# Minibinder design against a Nitrospirota Trm112 family protein

The target is a Trm112 family protein from Nitrospirota, possibly a single domain of it.

Target sequence: MRFGEGLRRAQGGVMAETKDFSGKVNIDQELLAILCCPETKQDVVLANDALIARLNDRIAKRELKNKAGQPVSEKLDGGLIRADKKILYPIREDIPVMLIEEGIPIEGLA

Its site combines helical residues, including Glu30, Leu31 and Ile34, with loops spanning Leu35 to Lys41 and Arg92 to Leu99. The binder has 89 residues and initially meets the site through helices 2 and 3.

Starting design: QNKKIIDFDSDEDLEELFDIGLEILEEMEEDDDDGKNLFRLMRAVMEKMEKTRSPKARKLLIKMFITYIMNDKDIREKLEEKLKKKKKQ

Predicted complex (target, then binder):
């Protein structure tokens, strides 16, 4: 993640190519297809960017807690929403954090 | 109390954790839905690890795998026991 080291080969393409790869998390689709909620076994799907932005705003205000009642202090890069839309599992640095206690209740927020 | 036994910042620990996690799941019975889901995850992670060359991506995949299986209390306890034994040599 740093650097746009970009390669200096083609001038203009250096940083643009790196940045263009995603506006959202890059998670392997094969892995996403087999992941499920570790508590209920329900399927999960990627959260949209608007929800993640709202959650990150609450995180910045220290107004979001996980299921363990702990403040969520780290920004989310994305999330996996459980099929019933009640819980989101964070994604940080392209890793889904699939611990039951770190799930974030999202009823009323989505 | 000294809980935090699992140290995700150590490269040596991550590789050991992966091997230990696989060992634990291979010892389990697939006699219920929870076991079947964990075995499916294990197989997918193993396949992805074979295709993943980046050290950073491999570490991320291991971290995801271990955090997922730690939701099972028995697996968590076994992971911690086996890791302690290896560190004590």
């Amino acid at each position: 993640m740093r650097f746009g080291e970009g390669l200096r080969r083609a001038q203009g393409g250096v940083m643009a190519e790196t940045k263009d790869f995603s506006g959202k998390v890059n998670i392997d689709q094969e892995l996403l297809a087999i992941l499920c909620c570790p508590e209920t076994k329900q399927d999960v799907v990627l959260a949209n960017d608007a929800l993640i932005a709202r959650l990150n705003d609450r995180i910045a205000k220290r107004e979001l807690k996980n299921k363990a009642g702990q403040p969520v202090s780290e920004k989310l890069d994305g999330g996996l929403i459980r099929a019933d839309k009640k819980i989101l599992y964070p994604i940080r640095e392209d890793i889904p954090v699939m611990l039951i206690e770190e799930g974030i209740p999202i009823e009323g927020l989505a | 109390q000294n809980k935090k036994i699992i140290d995700f910042d150590s490269d040596e620990d991550l590789e050991e954790l992966f091997d230990i996690g696989l060992e634990i799941l291979e010892e389990m019975e697939e006699d219920d839905d929870d076991g079947k889901n964990l075995f499916r995850l294990m197989r997918a992670v193993m396949e992805k690890m074979e295709k993943t060359r980046s050290p950073k991506a491999r570490k991320l995949l291991i971290k995801m795998f271990i955090t997922y299986i730690m939701n099972d209390k028995d697996i968590r306890e076994k992971l911690e026991e086996k890791l302690k034994k290896k560190k004590k040599q």

All structures and binding outcomes here are computed predictions, not assay results. Each variant is built on and compared with the working design, the best so far.

## E29K+L60R

Predicted affinity increases, and both edits carry forward. Binder Arg60 packs against target Ile95 as leucine did, while loop position 29 makes no stable contact. Binder Lys48 gains target Leu31, but binder Glu47 approaches the like-charged target Glu30. These contacts do not clearly explain the gain.

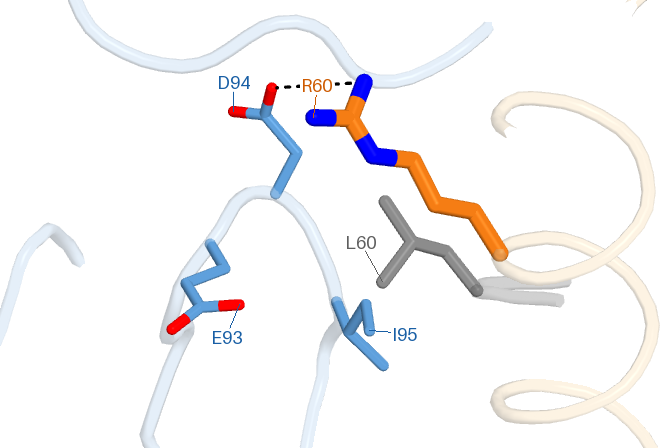
L60R beside target Glu93, Asp94 and Ile95, with the old side chain gray, the new one orange and target residues blue. Dashes in these pictures mark polar contacts in a single prediction; only those that persist from model to model count as bonds in the text.

## V45N+L61P+K63R+M64K

This variant is predicted to bind far more loosely and is dropped. It has no reliable pose. Lys64 puts a charge where methionine packed against target Leu31 and Pro96, and Pro61 may disrupt helix 3; either could be responsible.

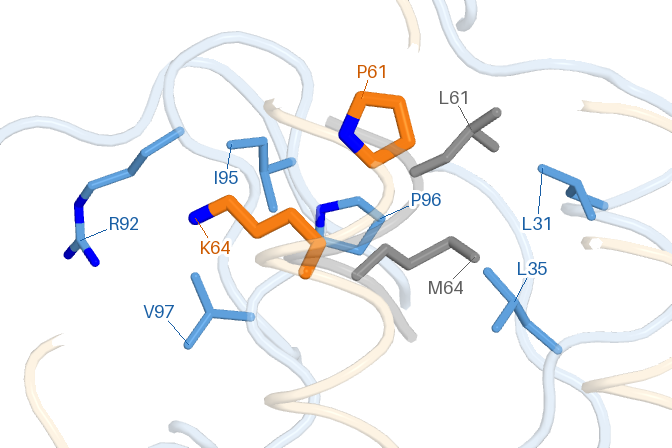
M64K and L61P overlaid on the earlier pose, near target Leu31, Leu35, Ile95 and Pro96.

## D34T+K63W+N71D

In the model, these edits severely compromise binding and are discarded. No convincing pose emerges. Thr34 cannot keep aspartate's salt bridge to target Lys41, and Trp63 adds bulk beside target Ile95. Asp71 lacks the amide donor of asparagine, which hydrogen-bonded to the target backbone at Met98 and Ile100.

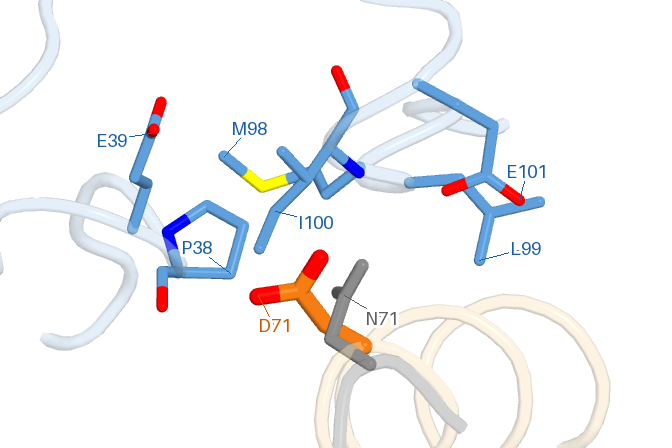
N71D overlaid on the earlier pose, near target Pro38, Met98, Leu99 and Ile100.

## A44I+Y68Q

This variant should bind more tightly and becomes the working design. Binder Ile44 packs against target Glu30 and Leu31, plausibly filling space that alanine left. Gln68 gives up tyrosine's contact with target Met98 but keeps Leu35 and the hydrogen bond to the Cys36 backbone.

The pose shifts: binder Phe8 reaches target Leu99, and binder Arg40 pairs with target Glu30. Binder Asp34 loses its salt bridge, and Glu47 no longer sits close to target Glu30.

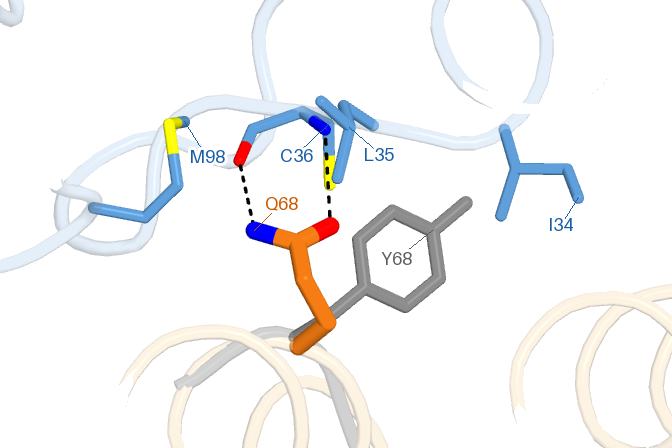
Y68Q near target Ile34, Leu35, Cys36 and Met98, with the old binder overlaid on the new pose.

## M64F+T67V

These edits strongly disfavor predicted binding and are not kept. Phe64 retains methionine's partners and adds target Ile95 and Met98, but Val67 loses threonine's hydrogen bond to the Met98 backbone. The pose shifts, detaching binder Gln68 from target Cys36 and binder Asn71 from target Lys41. Extra packing apparently fails to repay the lost hydrogen bonds.

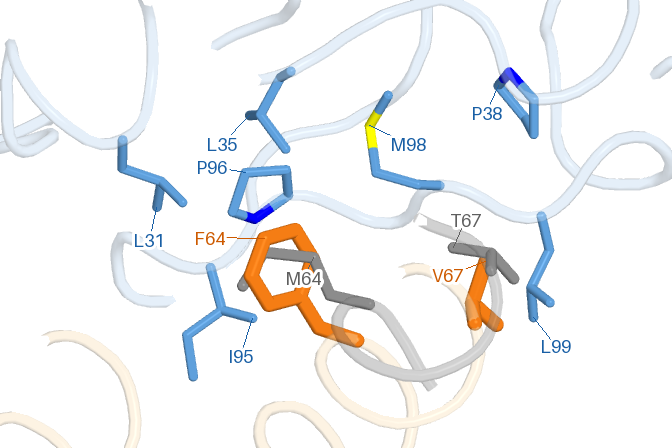
M64F and T67V among target Leu31, Leu35, Pro96 and Met98.

## L41Y+Q68I+N71Y

The modelled association weakens sharply, so the working design stands. The pose is too uncertain to read. Ile68 cannot make glutamine's hydrogen bond to target Cys36, and the tyrosines at binder positions 41 and 71 may crowd the interface.

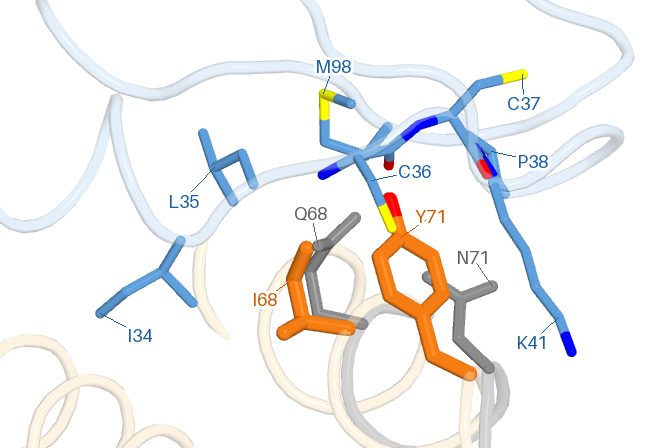
N71Y and Q68I overlaid on the earlier pose, near target Leu35, Cys36, Pro38 and Lys41.

## I44L+R60K

Predicted affinity decreases, and both edits are dropped. Leu44 still packs against target Glu30 and Leu31. Like arginine, Lys60 lies against target Arg92 and Ile95 and forms a salt bridge with Glu93. Binder Arg40 moves its packing from target Glu30 to Ile34, but such similar contacts leave the loss largely unexplained.

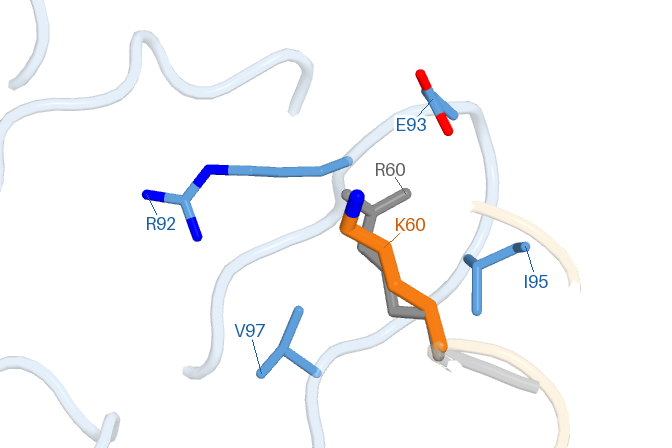
R60K beside target Arg92, Glu93, Ile95 and Val97.

## K3Q+K63Q+N71L

This variant is predicted to bind more tightly and becomes the working design. Leu71 keeps the backbone hydrogen bond with target Lys41 and adds packing on Pro38, whose nonpolar ring plausibly suits leucine. Gln63 settles against target Leu99, which lysine only grazed, while position 3 makes no stable contact. Binder Arg60 also gains a salt bridge to target Glu74, though it nears the positive Arg92. No edit can take sole credit.

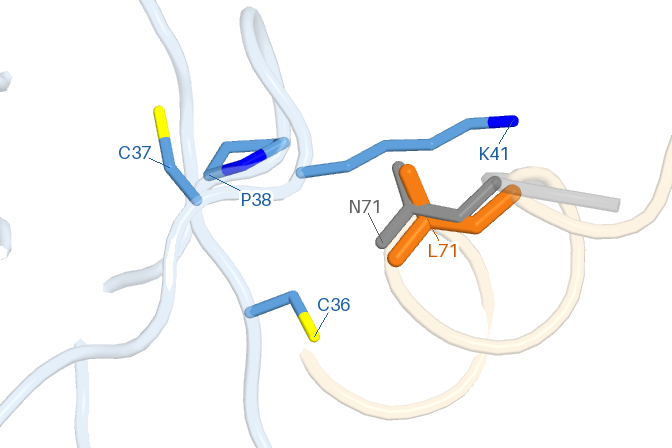
N71L beside target Cys36, Cys37, Pro38 and Lys41.

## N37W+Q68K

In the model, this pair compromises binding and is discarded. Trp37, despite its size, only brushes target Ile34, where asparagine packed. Lys68 turns to Ile34 and its backbone, abandoning target Leu35 and Cys36. The hydrogen bond's location may therefore matter as well as its presence.

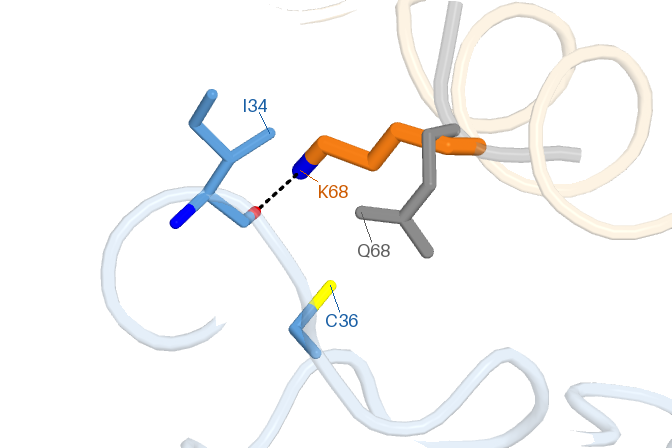
Q68K near target Ile34 and Cys36, with the old binder overlaid on the new pose.

## I44L+Q68L+L71V

This variant should bind less tightly and is not kept. Leu44 preserves isoleucine's contacts. Leu68 touches target Leu35 but has no polar group for the Cys36 backbone. Val71 still packs against target Pro38 and Lys41, without the backbone hydrogen bond, and binder Met64 loses target Leu35.

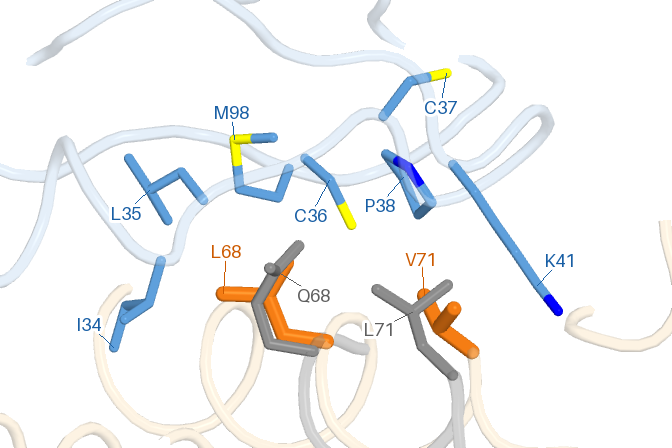
L71V and Q68L near target Leu35, Cys36, Pro38 and Lys41.

## K48N+L71V

These edits are roughly neutral for predicted binding, and the working design stays. Binder position 48 has no lasting contact either way. Val71 again loses the backbone hydrogen bond but packs against target Cys36, Pro38 and Lys41. Valine seems tolerated, which points toward I44L or Q68L for the previous loss.

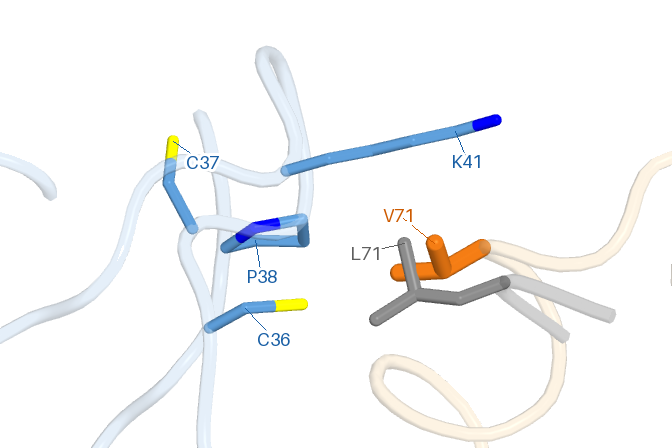
L71V beside target Cys36, Cys37, Pro38 and Lys41.

## F8Y+L61Y

The modelled association is essentially unaltered, and neither edit carries forward. The tyrosines keep their predecessors' packing, Tyr8 on target Leu99 and Tyr61 on target Ile95. Salt bridges from binder Arg40 to target Glu30 and binder Arg60 to target Glu93 disappear, suggesting neither is indispensable.

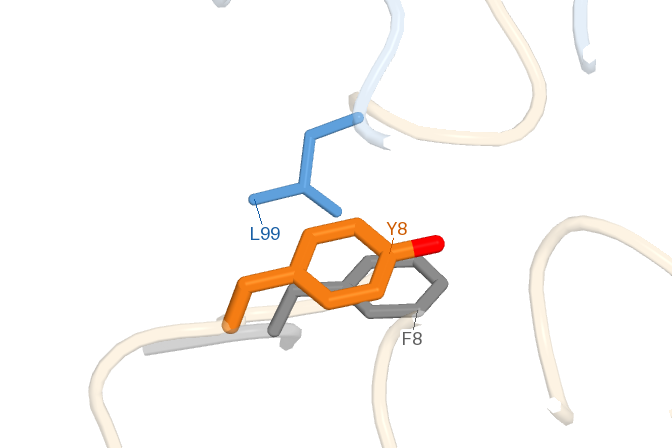
F8Y beside target Leu99.

## Q63Y+M64W

Predicted affinity falls steeply, and the variant is dropped. No dependable pose is found. Binder Met64 had fitted among target Leu31, Leu35, Pro96 and Met98, where a rigid tryptophan may be too large. Tyr63 adds further bulk where glutamine met target Leu99.

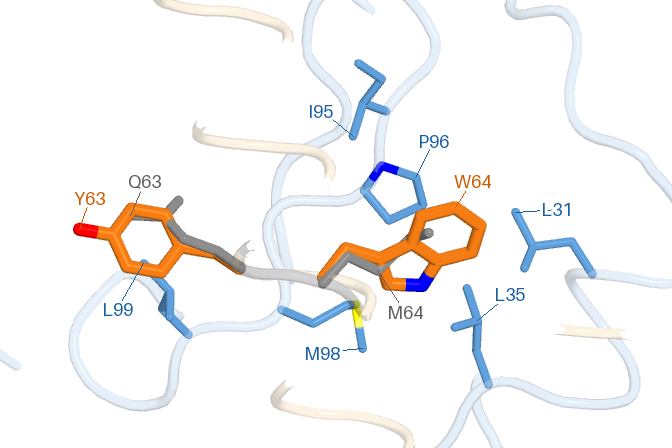
M64W and Q63Y overlaid on the earlier pose, near target Leu31, Leu35, Pro96 and Leu99.

## R40E+R60F

This variant is predicted to bind far more loosely and is discarded. Glu40 loses arginine's salt bridge to target Glu30 and would be expected to repel it. Phe60 gives up the bridges to target Glu74 and Glu93 and, in a shifted pose, packs against Ile27, Leu31, Leu35 and Pro96. Removing both positive charges probably suits the site's acidic edges poorly.

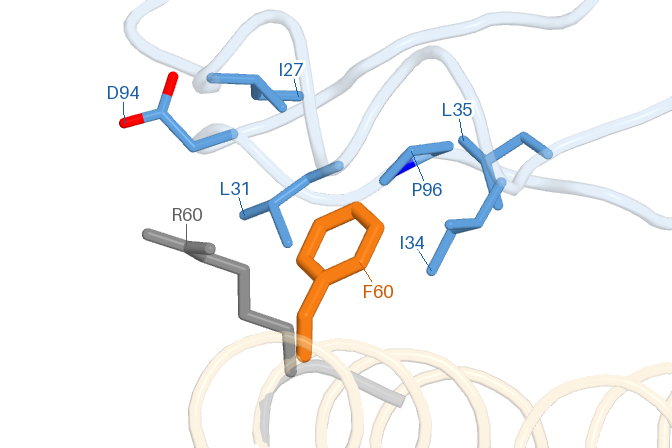
R60F near target Ile27, Leu31, Leu35 and Pro96, with the old binder overlaid on the new pose.

## Q1N+D33K+K56R+T67S

In the model, these edits boost binding, and all carry forward. Ser67 keeps threonine's hydrogen bond to the target Met98 backbone and now packs against that residue. Arg56 pairs with target Glu93, where lysine paired with Glu74, and Lys33 makes no stable contact.

The binder's N-terminus also engages: Asn1 touches target Ile100, while Gln3 packs against target Leu99 and hydrogen-bonds to the backbone of Met98 and Ile100. This added surface may explain the gain, though no edit is isolated.

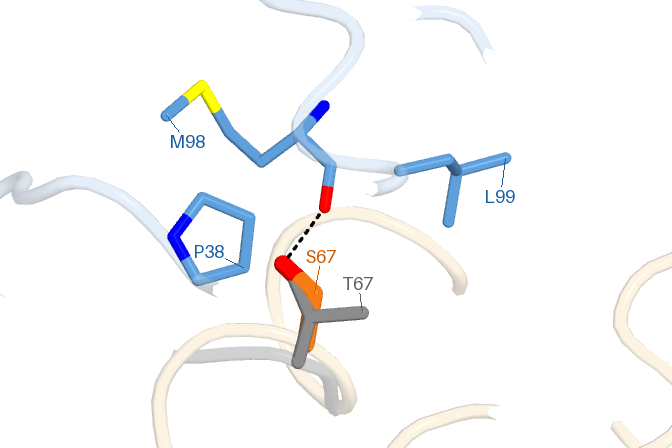
T67S beside target Pro38, Met98 and Leu99.

## R60Q+M64Y

This variant should bind less tightly and is not kept. Gln60 trades the salt bridge to target Glu93 for hydrogen bonds to the backbone of Arg92 and Ile95. Tyr64 adds target Ile95 and Met98 to methionine's contacts. Meanwhile, binder Asn1 loses target Ile100, and binder Gln3 loses target Met98 and Leu99, perhaps outweighing the additions.

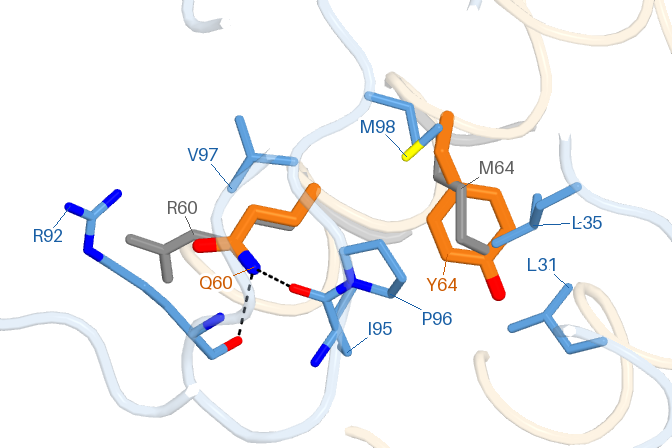
M64Y and R60Q among target Leu31, Leu35, Arg92, Ile95 and Pro96.

## Final design

The best design overall is the Q1N+D33K+K56R+T67S variant, which inherits E29K+L60R, A44I+Y68Q and K3Q+K63Q+N71L. It is predicted to bind far better than the start, with a confidently modelled interface.

Final sequence: NNQKIIDFDSDEDLEELFDIGLEILEEMKEDDKDGKNLFRLMRIVMEKMEKTRSPRARKRLIQMFISQIMLDKDIREKLEEKLKKKKKQ

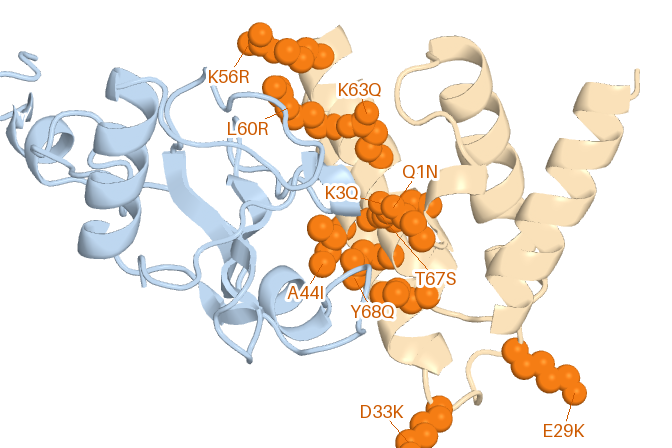
The final complex, with the target pale blue, the binder pale orange and side chains that differ from the start as orange spheres.

## What the target wants from a binder

The predictions favor aliphatic packing: flexible binder Met64 against target Leu31, Leu35 and Pro96, binder Ile44 against target Leu31, and leucine or valine at binder position 71 against target Pro38. Binder positions 8 and 61, covering target Leu99 and Ile95, tolerate tyrosine.

They also favor neutral polar groups facing the target's loop backbone: binder Gln68 for Cys36, Ser67 or Thr67 for Met98, and Gln3 for Met98 and Ile100. At the edges, binder Arg40 and Arg43 complement target Glu30, while binder Arg56 and Arg60 complement target Glu93.

The predictions argue against aromatics or lysine at binder position 64, aromatics at 63, nonpolar replacements at 67 and 68, proline within helix 3, and removing the positive charges at 40 and 60 together. Every variant combines edits, so these residue-level preferences remain inferences.